# Recognition of a Phage Tail Protein by a Helical Minibinder

The target, phage major tail protein 2 from Sphingomonas: MATERGADWRIEVKGTGDDYDPIGGEISFDWSRSSNEIDESTKDDGQYGSTSFGQQKITFRVNGNVKLPDPGLSAIASVSKASPPETIIRVTKGAIVKYEGPVAVGNFSSTHPKDGPVTYTFDMANKGAPTVDNFAAAA

The starting minibinder, 84 residues long: SNEEKEREKLIEKEFKALYEQYMEWRKRRGLDPKKLSEEAKKSLKQHDEGFIEFLSMAVEAAKSRGFSEEKVEKLKEKIIKAIQ

Backbone model:
Amino acid sequence: MATERGADWRIEVKGTGDDYDPIGGEISFDWSRSSNEIDESTKDDGQYGSTSFGQQKITFRVNGNVKLPDPGLSAIASVSKASPPETIIRVTKGAIVKYEGPVAVGNFSSTHPKDGPVTYTFDMANKGAPTVDNFAAAA
Amino acid sequence: SNEEKEREKLIEKEFKALYEQYMEWRKRRGLDPKKLSEEAKKSLKQHDEGFIEFLSMAVEAAKSRGFSEEKVEKLKEKIIKAIQ
Repeated sequence: MATERGADWRIEVKGTGDDYDPIGGEISFDWSRSSNEIDESTKDDGQYGSTSFGQQKITFRVNGNVKLPDPGLSAIASVSKASPPETIIRVTKGAIVKYEGPVAVGNFSSTHPKDGPVTYTFDMANKGAPTVDNFAAAA
Repeated sequence: SNEEKEREKLIEKEFKALYEQYMEWRKRRGLDPKKLSEEAKKSLKQHDEGFIEFLSMAVEAAKSRGFSEEKVEKLKEKIIKAIQ
């Protein structure tokens, strides 16, 4: 029983139905949550405005080395050219689903260093509400 | 040499797997070239173009591993013809 490592993050890309295609190899990603500021100031007497926060945006920046074969990465590359460039993804750590929901895929690119492996990067952003949003609860 | 022939079989297997996995994904995505409206044909073409970009990355990854450019480019072109 191997219980000491919790670093096996995976990203999976959904096809039709309940099937998912994993991105292979080791991946690295950052995620963030931000909110738009909403100016709710009125033209009453006040010198000061009012601000609130609107809808949340969840973004991911993913990178890794190209490994072959890689069905999940292949699916992402395919989606990135589609209109709209959208799919459903799932992010897991071990058996725990950290995120699941529709995303838009963008900025798919690769680097080809003279001495080193081919690497890739891409971004994802939520498309509406996720069905699972558990990043803050997982450690 | 026997080692070079084994390496060539390896890269051929990897590219064949790329093709088979993409075609299965395309099917699961509902992209069927025989049942398409004009909107669906556009979507299929866009998905194929994204996969072709990935094939170019795969060629570069194979070249960085020391595989012959001529051979891996031929594998890519074979796949491009097959998905059409």

The site centred on a target helix running from Pro71 to Lys81. Before it lay a loop bearing Val66, Leu68 and Pro69, with Phe108, Ser110, His112 and Val118 nearby and an acidic edge at Asp19 and Asp21. The binder met this surface with two helices.

All structures and outcomes here came from computation, and no affinity was measured. Each mutant was built on and compared with the reference, the best design up to that point. Residues belong to the binder unless assigned to the target.

## Trp25Phe, Gln46Glu and His47Leu

This mutant was predicted to bind less avidly than the reference. Phe25 kept the target's Ala75 but no longer reached its Val79. Glu46 retained a hydrogen bond to the backbone of target Ser83, while Leu47 lost the histidine's contact with target Ala82 and its backbone hydrogen bond to target Ser78. Phe51 picked up a bond to that serine, but the thinner packing may have mattered more.

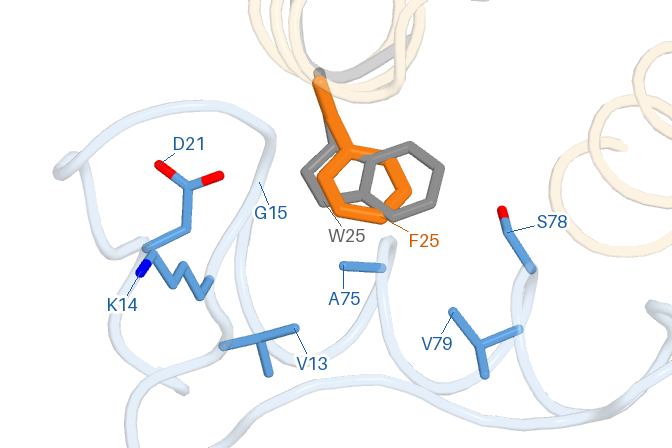
Trp25Phe near target Ala75 and Val79, with the old side chain gray, the new one orange and target residues blue. The close-ups each come from a single predicted structure, whose polar contacts are dashed; only those that persist from model to model count as bonds in the text.

## Leu18Phe, Gln46Glu and Met57Phe

Per the model, these substitutions severely impaired recognition. Leu18 had rested on target Leu68 and Pro69, and Met57 on target Phe108 and Ser110. Rigid rings may have fitted poorly where aliphatic chains had served, but the mutant could not be placed reliably enough to tell.

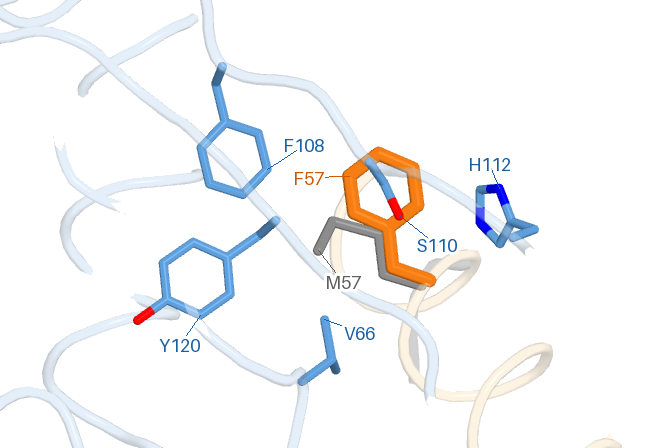
Met57Phe beside target Phe108, Ser110 and His112.

## Gln46Glu and His47Leu

With this pair in place, predicted binding fell sharply, and no dependable complex emerged. The mutant differed from the first only in retaining Trp25, so phenylalanine there appeared to soften the damage. The pair's cost may have come from replacing a polar ring that suited target Ser78 and Ala82, though neither substitution was tested alone.

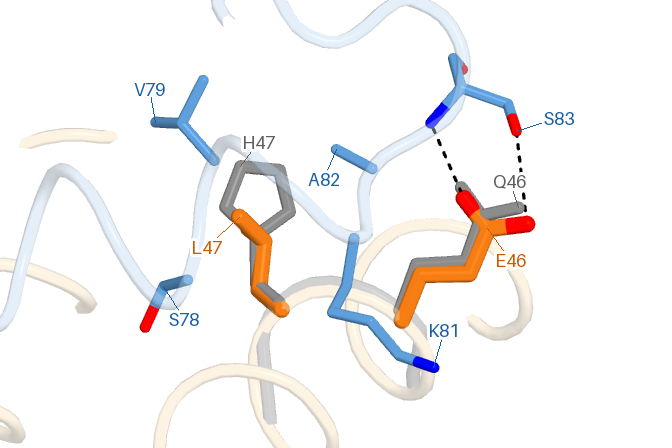
Gln46Glu and His47Leu near target Ser78, Ala82 and Ser83.

## Glu14Leu, Phe15Leu and Glu49Tyr

In this variant, the computed association was much weaker than in the reference, and its geometry was uncertain. Glu14 had lain against target Leu68, Phe15 had grazed the same residue, and Glu49 had skirted target Lys81. Leucine might seem a natural partner for leucine, but it brought no evident benefit in this combination.

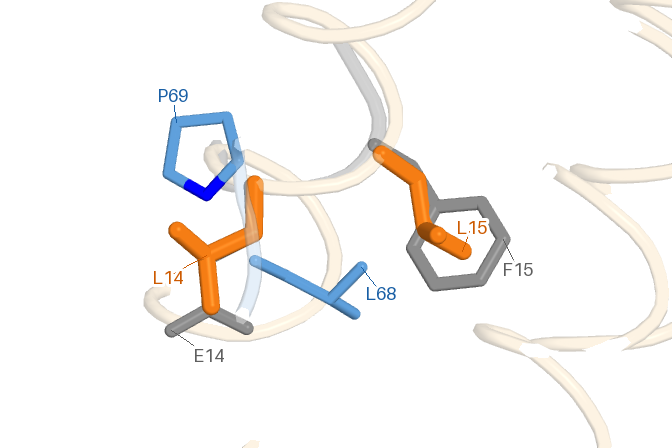
Glu14Leu and Phe15Leu, overlaid on the reference pose, near target Leu68 and Pro69.

## Arg28Tyr, Met57Phe and Glu60Gly

This mutant was expected to bind less avidly than the reference, with no well-defined orientation. Arg28 had formed a salt bridge with target Asp21 and lain against target Asp19, an acidic pair that tyrosine could not complement in charge. Glycine removed the side chain that had met target His112, and Met57 again gave way to a ring. Any of these could have contributed.

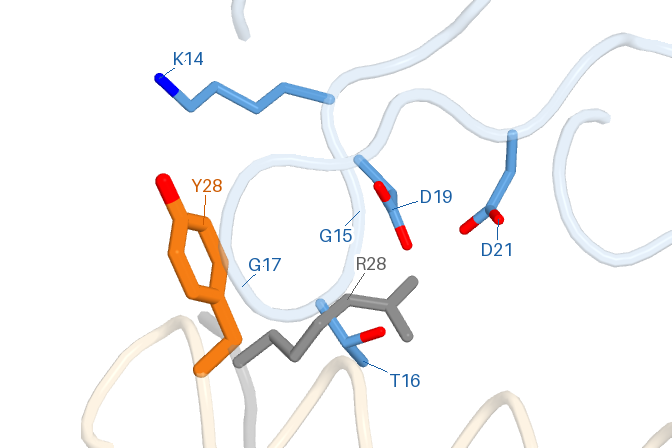
Arg28Tyr near target Thr16, Asp19 and Asp21.

## Phe15Tyr, Leu18Met and Gln21Val

The model indicated that this set greatly impaired recognition. All three positions had bordered the target stretch from Leu68 to Pro71, with Gln21 spanning both its prolines. Valine, shorter and less suited to a helix, may have disturbed that fit, but no trustworthy structure was available to apportion blame.

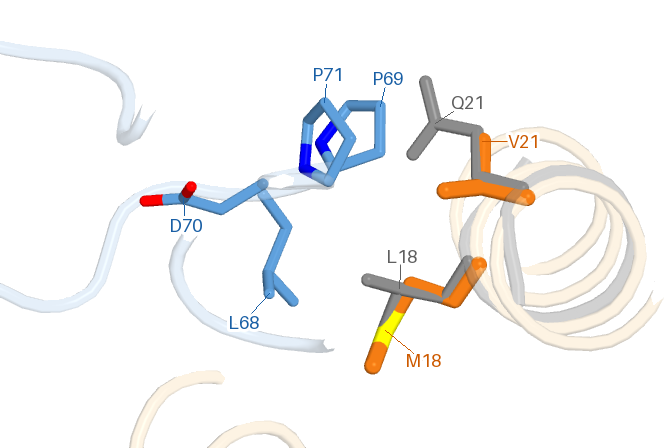
Gln21Val and Leu18Met near target Leu68, Pro69 and Pro71.

## Phe15Met, Arg28Leu and Glu49Thr

With these substitutions, predicted binding dropped steeply and the docking became unreliable. Positions 15 and 49 had made only glancing contacts, whereas Arg28 had paired with target Asp21. As with tyrosine, losing the positive charge at position 28 was a plausible cause.

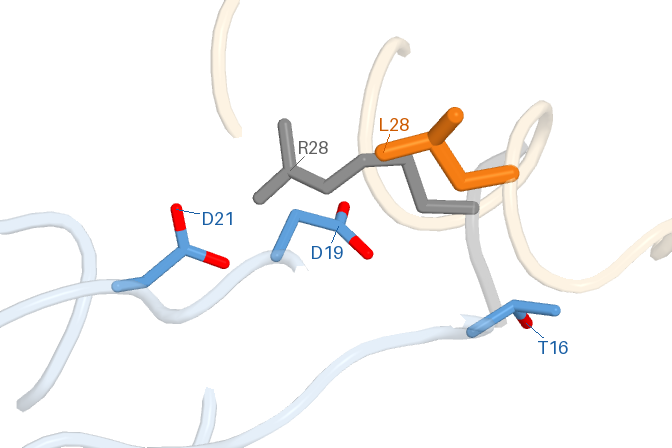
Arg28Leu, overlaid on the reference pose, beside target Thr16, Asp19 and Asp21.

## Gln46Leu, Glu49Lys and Gly50Ala

Here the modelled association was far weaker than in the reference, and no arrangement was convincing. Leucine lacked a polar group to bond with target Ser83, and Lys49 put a like charge near target Lys81. Gly50 had sat by target Ala77 and Ser78, where even a methyl group might have crowded the helices.

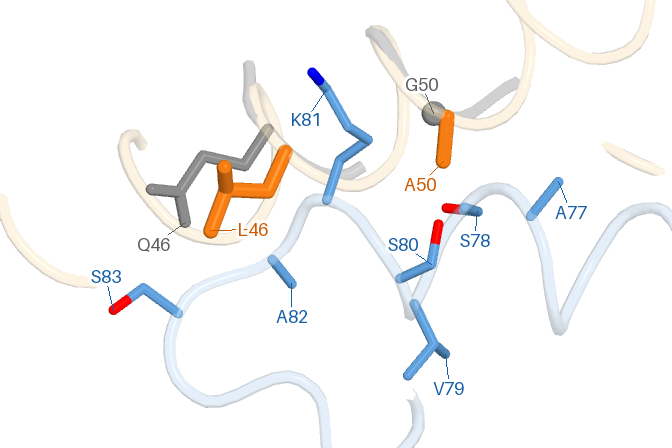
Gln46Leu and Gly50Ala, overlaid on the reference pose, near target Ala77, Ser78 and Ser83.

## Glu53Gly, Phe54Leu and Ala58Asp

This mutant was predicted to bind far less avidly than the reference and could not be positioned with confidence. Glycine abolished the carboxylate that had paired with target Lys81. Leucine shrank the side chain that had covered target Val66, Leu73, Ser74 and Ala77, and aspartate introduced a charge facing target Leu68. Polar and hydrophobic complementarity probably suffered together.

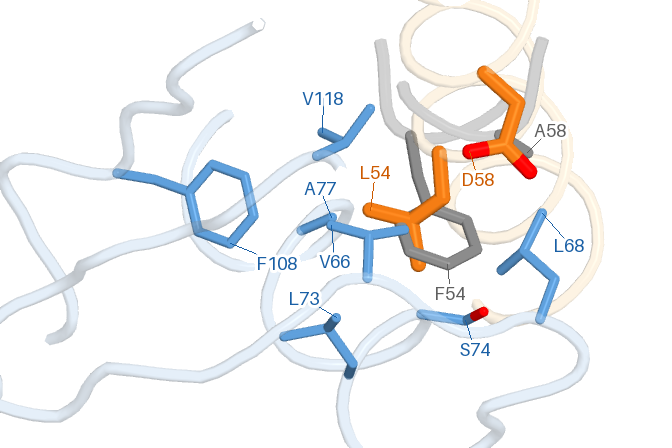
Phe54Leu and Ala58Asp near target Val66, Leu68 and Leu73.

## Gln46His and Glu49Arg

According to the model, this pair badly impaired recognition, leaving the binding mode unresolved. Histidine may have failed to reproduce the glutamine's hydrogen bond to target Ser83. Arg49, like Lys49 earlier, could have been repelled by target Lys81.

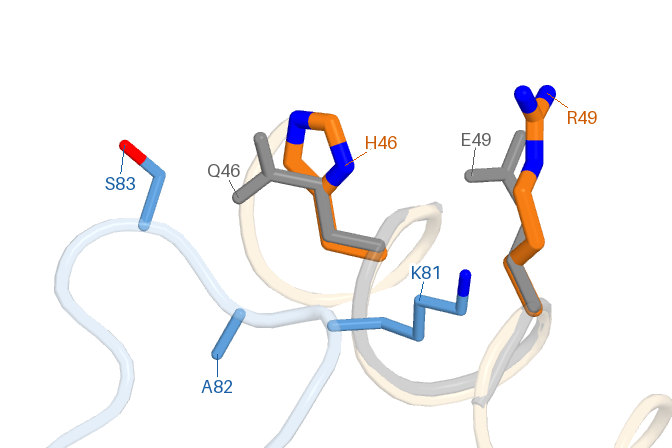
Gln46His and Glu49Arg near target Lys81, Ala82 and Ser83.

## Gln21Asn, Trp25Phe and Ser56Asp

With these three in place, predicted binding rose, and the mutant became the reference. Asn21 kept target Pro71 but released target Pro69, and Phe25 kept target Ala75 but released target Val79. Position 56 had no persistent partner before or after, and Arg28 lost a main-chain hydrogen bond to target Thr16. The contacts therefore did not explain the gain, although Phe25 had also appeared helpful earlier.

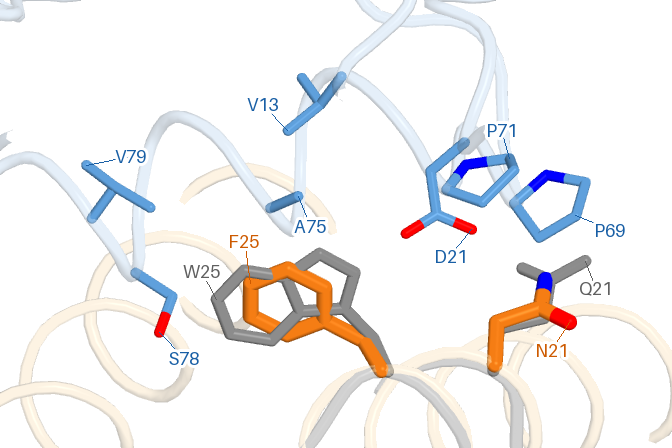
Trp25Phe and Gln21Asn near target Pro69, Pro71, Ala75 and Val79.

## Leu18Met and Ala61Leu

In this variant, the computed association was stronger than in the reference, and both substitutions were carried forward. Met18 preserved the contacts with target Leu68 and Pro69. Leu61 retained target Val66 and Val118 and also reached target Leu68. Met57 gained target Val66, while Phe54 traded target Ala77 for Asp70. Fuller coverage of the hydrophobic patch may have helped, but the two effects were not separated.

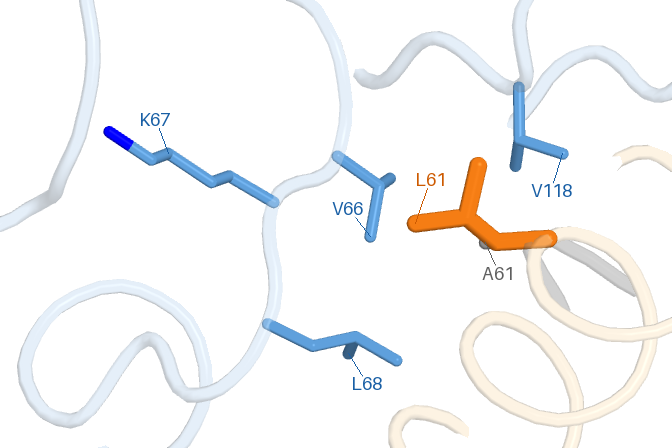
Ala61Leu beside target Val66, Leu68 and Val118.

## Arg29Leu and Glu49Ser

This mutant was expected to bind about as well as the reference, which was retained. Leu29 gave up the arginine's hydrogen bonds to target Thr87 and the backbone of target Lys14, while Ser49 formed one to target Lys81. Either the changes offset each other or neither mattered much.

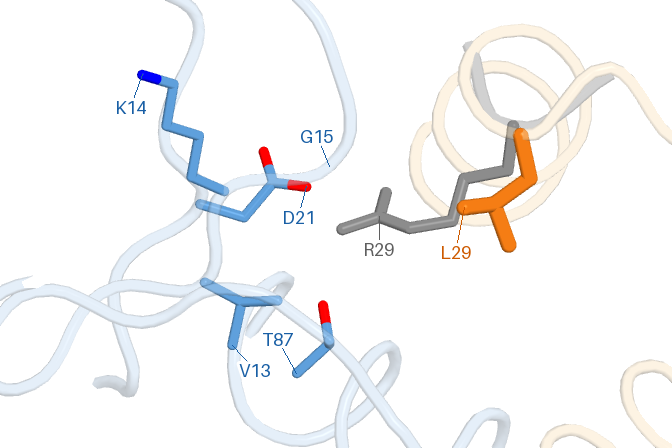
Arg29Leu near target Lys14, Gly15 and Thr87.

## Arg29Asn, Gln46Glu and Leu61Ala

Per the model, this set enhanced recognition, and the mutant became the reference. Asn29 dropped the arginine's hydrogen bonds and only brushed target Gly15 and Thr16. Glu46 kept the glutamine's contacts with target Ala82 and Ser83, and its charge may have suited the nearby target Lys81, although no salt bridge appeared. Restoring Ala61 relinquished target Leu68.

The contacts offered no clear reason for the gain. The result did suggest that Leu61 was dispensable and that Glu46, previously seen only in poorer mutants, was acceptable in this setting.

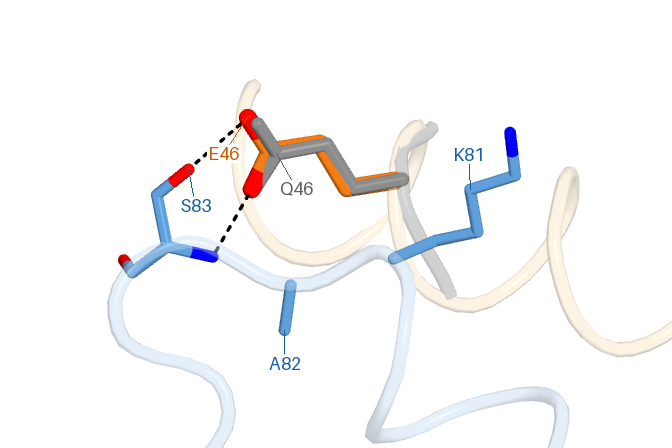
Gln46Glu beside target Lys81, Ala82 and Ser83.

## Met18Gln, Asn29Met and Ala58Arg

With these substitutions, predicted binding fell heavily, and no credible complex was obtained. Met18 and Ala58 had both touched target Leu68. Surrounding that leucine with an amide and a bulky cation probably mattered more than altering the peripheral position 29.

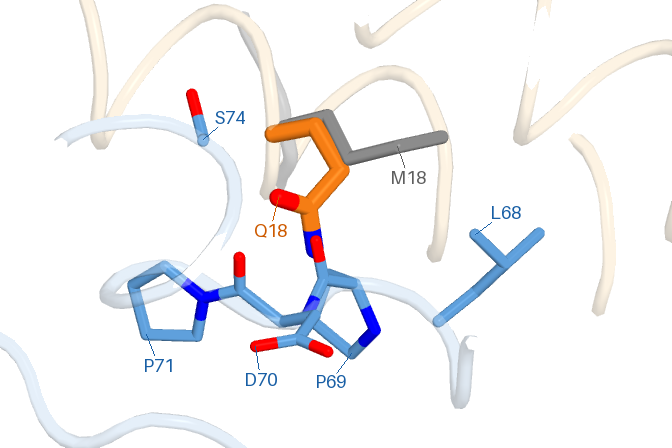
Met18Gln, overlaid on the reference pose, near target Leu68 and Pro69.

## Tyr22Glu, Glu46Phe and Phe54Arg

The modelled association of this variant was much weaker than that of the reference, and its placement was doubtful. Arginine put a charge where Phe54 had covered target Leu73 and Ser74. Phe46 had no side-chain group to hydrogen-bond with target Ser83, and Glu22 replaced a ring at the edge of the target helix. Burying the arginine was one likely cost.

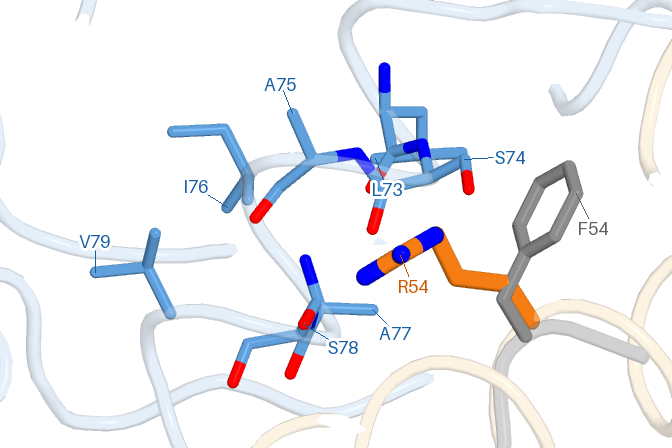
Phe54Arg, overlaid on the reference pose, near target Leu73, Ser74 and Ala77.

## Gly50Tyr, Met57Val and Ala58Ile

This mutant was predicted to bind far less avidly than the reference, without a settled orientation. Tyr50 and Ile58 added bulk facing the target's helix and its Leu68, respectively, while Val57 may have been too short to reach target Phe108. Hydrophobicity apparently could not substitute for shape.

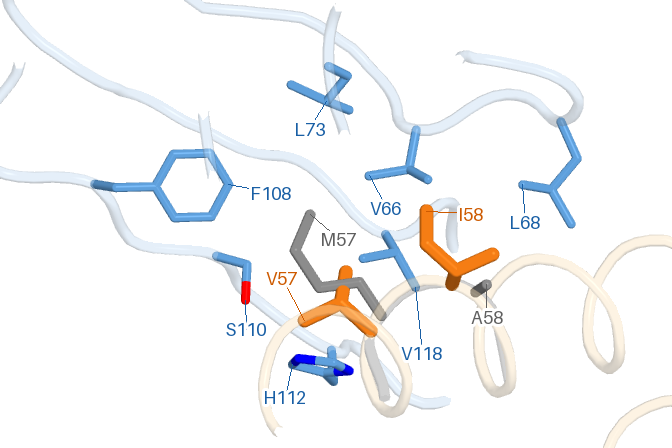
Met57Val and Ala58Ile near target Leu68, Phe108 and Ser110.

## Glu53Asp and Ala58Leu

The model indicated that this pair strongly impaired recognition. Asp53 kept the salt bridge to target Lys81 but lost the glutamate's packing against it, and Leu58 still touched target Leu68. Although Met18 and Phe54 gained contacts, Ala17, His47 and Ala61 lost target Pro69, Ala82 and Val66, respectively. A shorter acid and a larger hydrophobe may together have shifted the binder's seating.

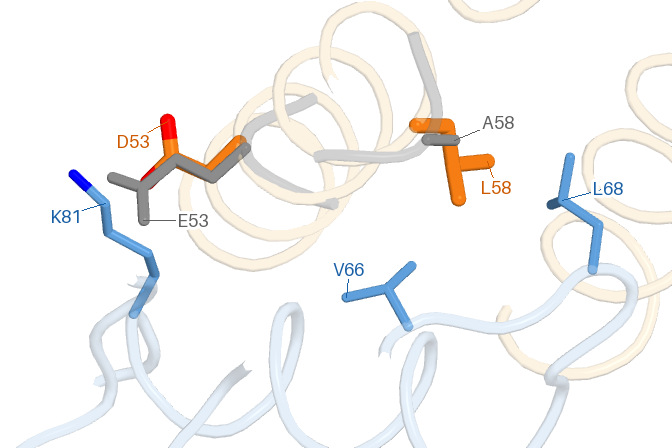
Ala58Leu and Glu53Asp near target Val66, Leu68 and Lys81.

## What the predictions favored

The best design overall was the Arg29Asn, Gln46Glu and Leu61Ala mutant: SNEEKEREKLIEKEFKAMYENYMEFRKRNGLDPKKLSEEAKKSLKEHDEGFIEFLDMAVEAAKSRGFSEEKVEKLKEKIIKAIQ

Its net substitutions were Leu18Met, Gln21Asn, Trp25Phe, Arg29Asn, Gln46Glu and Ser56Asp. It was predicted to bind far better than the starting design, through a confidently modelled interface, although Glu24 lay near the like charge of target Asp19.

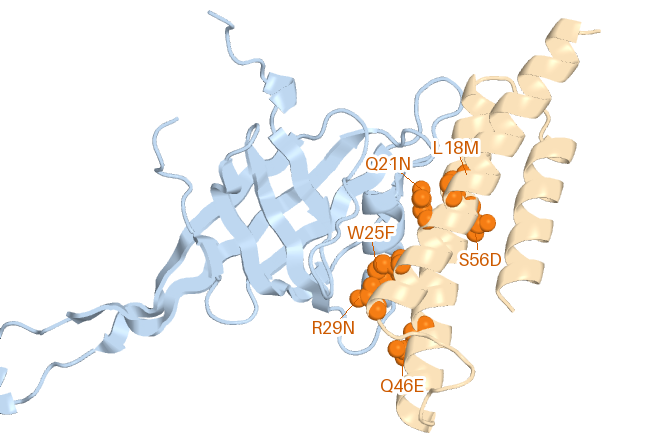
The whole final complex, with the target pale blue, the binder pale orange and side chains that differ from the start as orange spheres.

Because substitutions came in groups, the preferences at single positions remained inferences. The predictions favored a closely fitted hydrophobic centre: Met18 against target Leu68 and Pro69, Phe54 over target Leu73, Met57 against target Phe108, and Phe25 on target Ala75 and Val79. They favored small residues at Gly50 and Ala58, whereas position 61 accepted alanine or leucine.

Around that centre, they favored matched polar groups: Arg28 for target Asp21, Glu53 for target Lys81, His47 by target Ser78, and glutamate or glutamine at position 46 for target Ser83. Asn21 sufficed against target Pro71, and position 29 did not need its arginine. The features to avoid, on this computed evidence, were bulk or charge at position 58, a charge at 54, a cation at 49, a nonpolar residue at 46 and the loss of Arg28.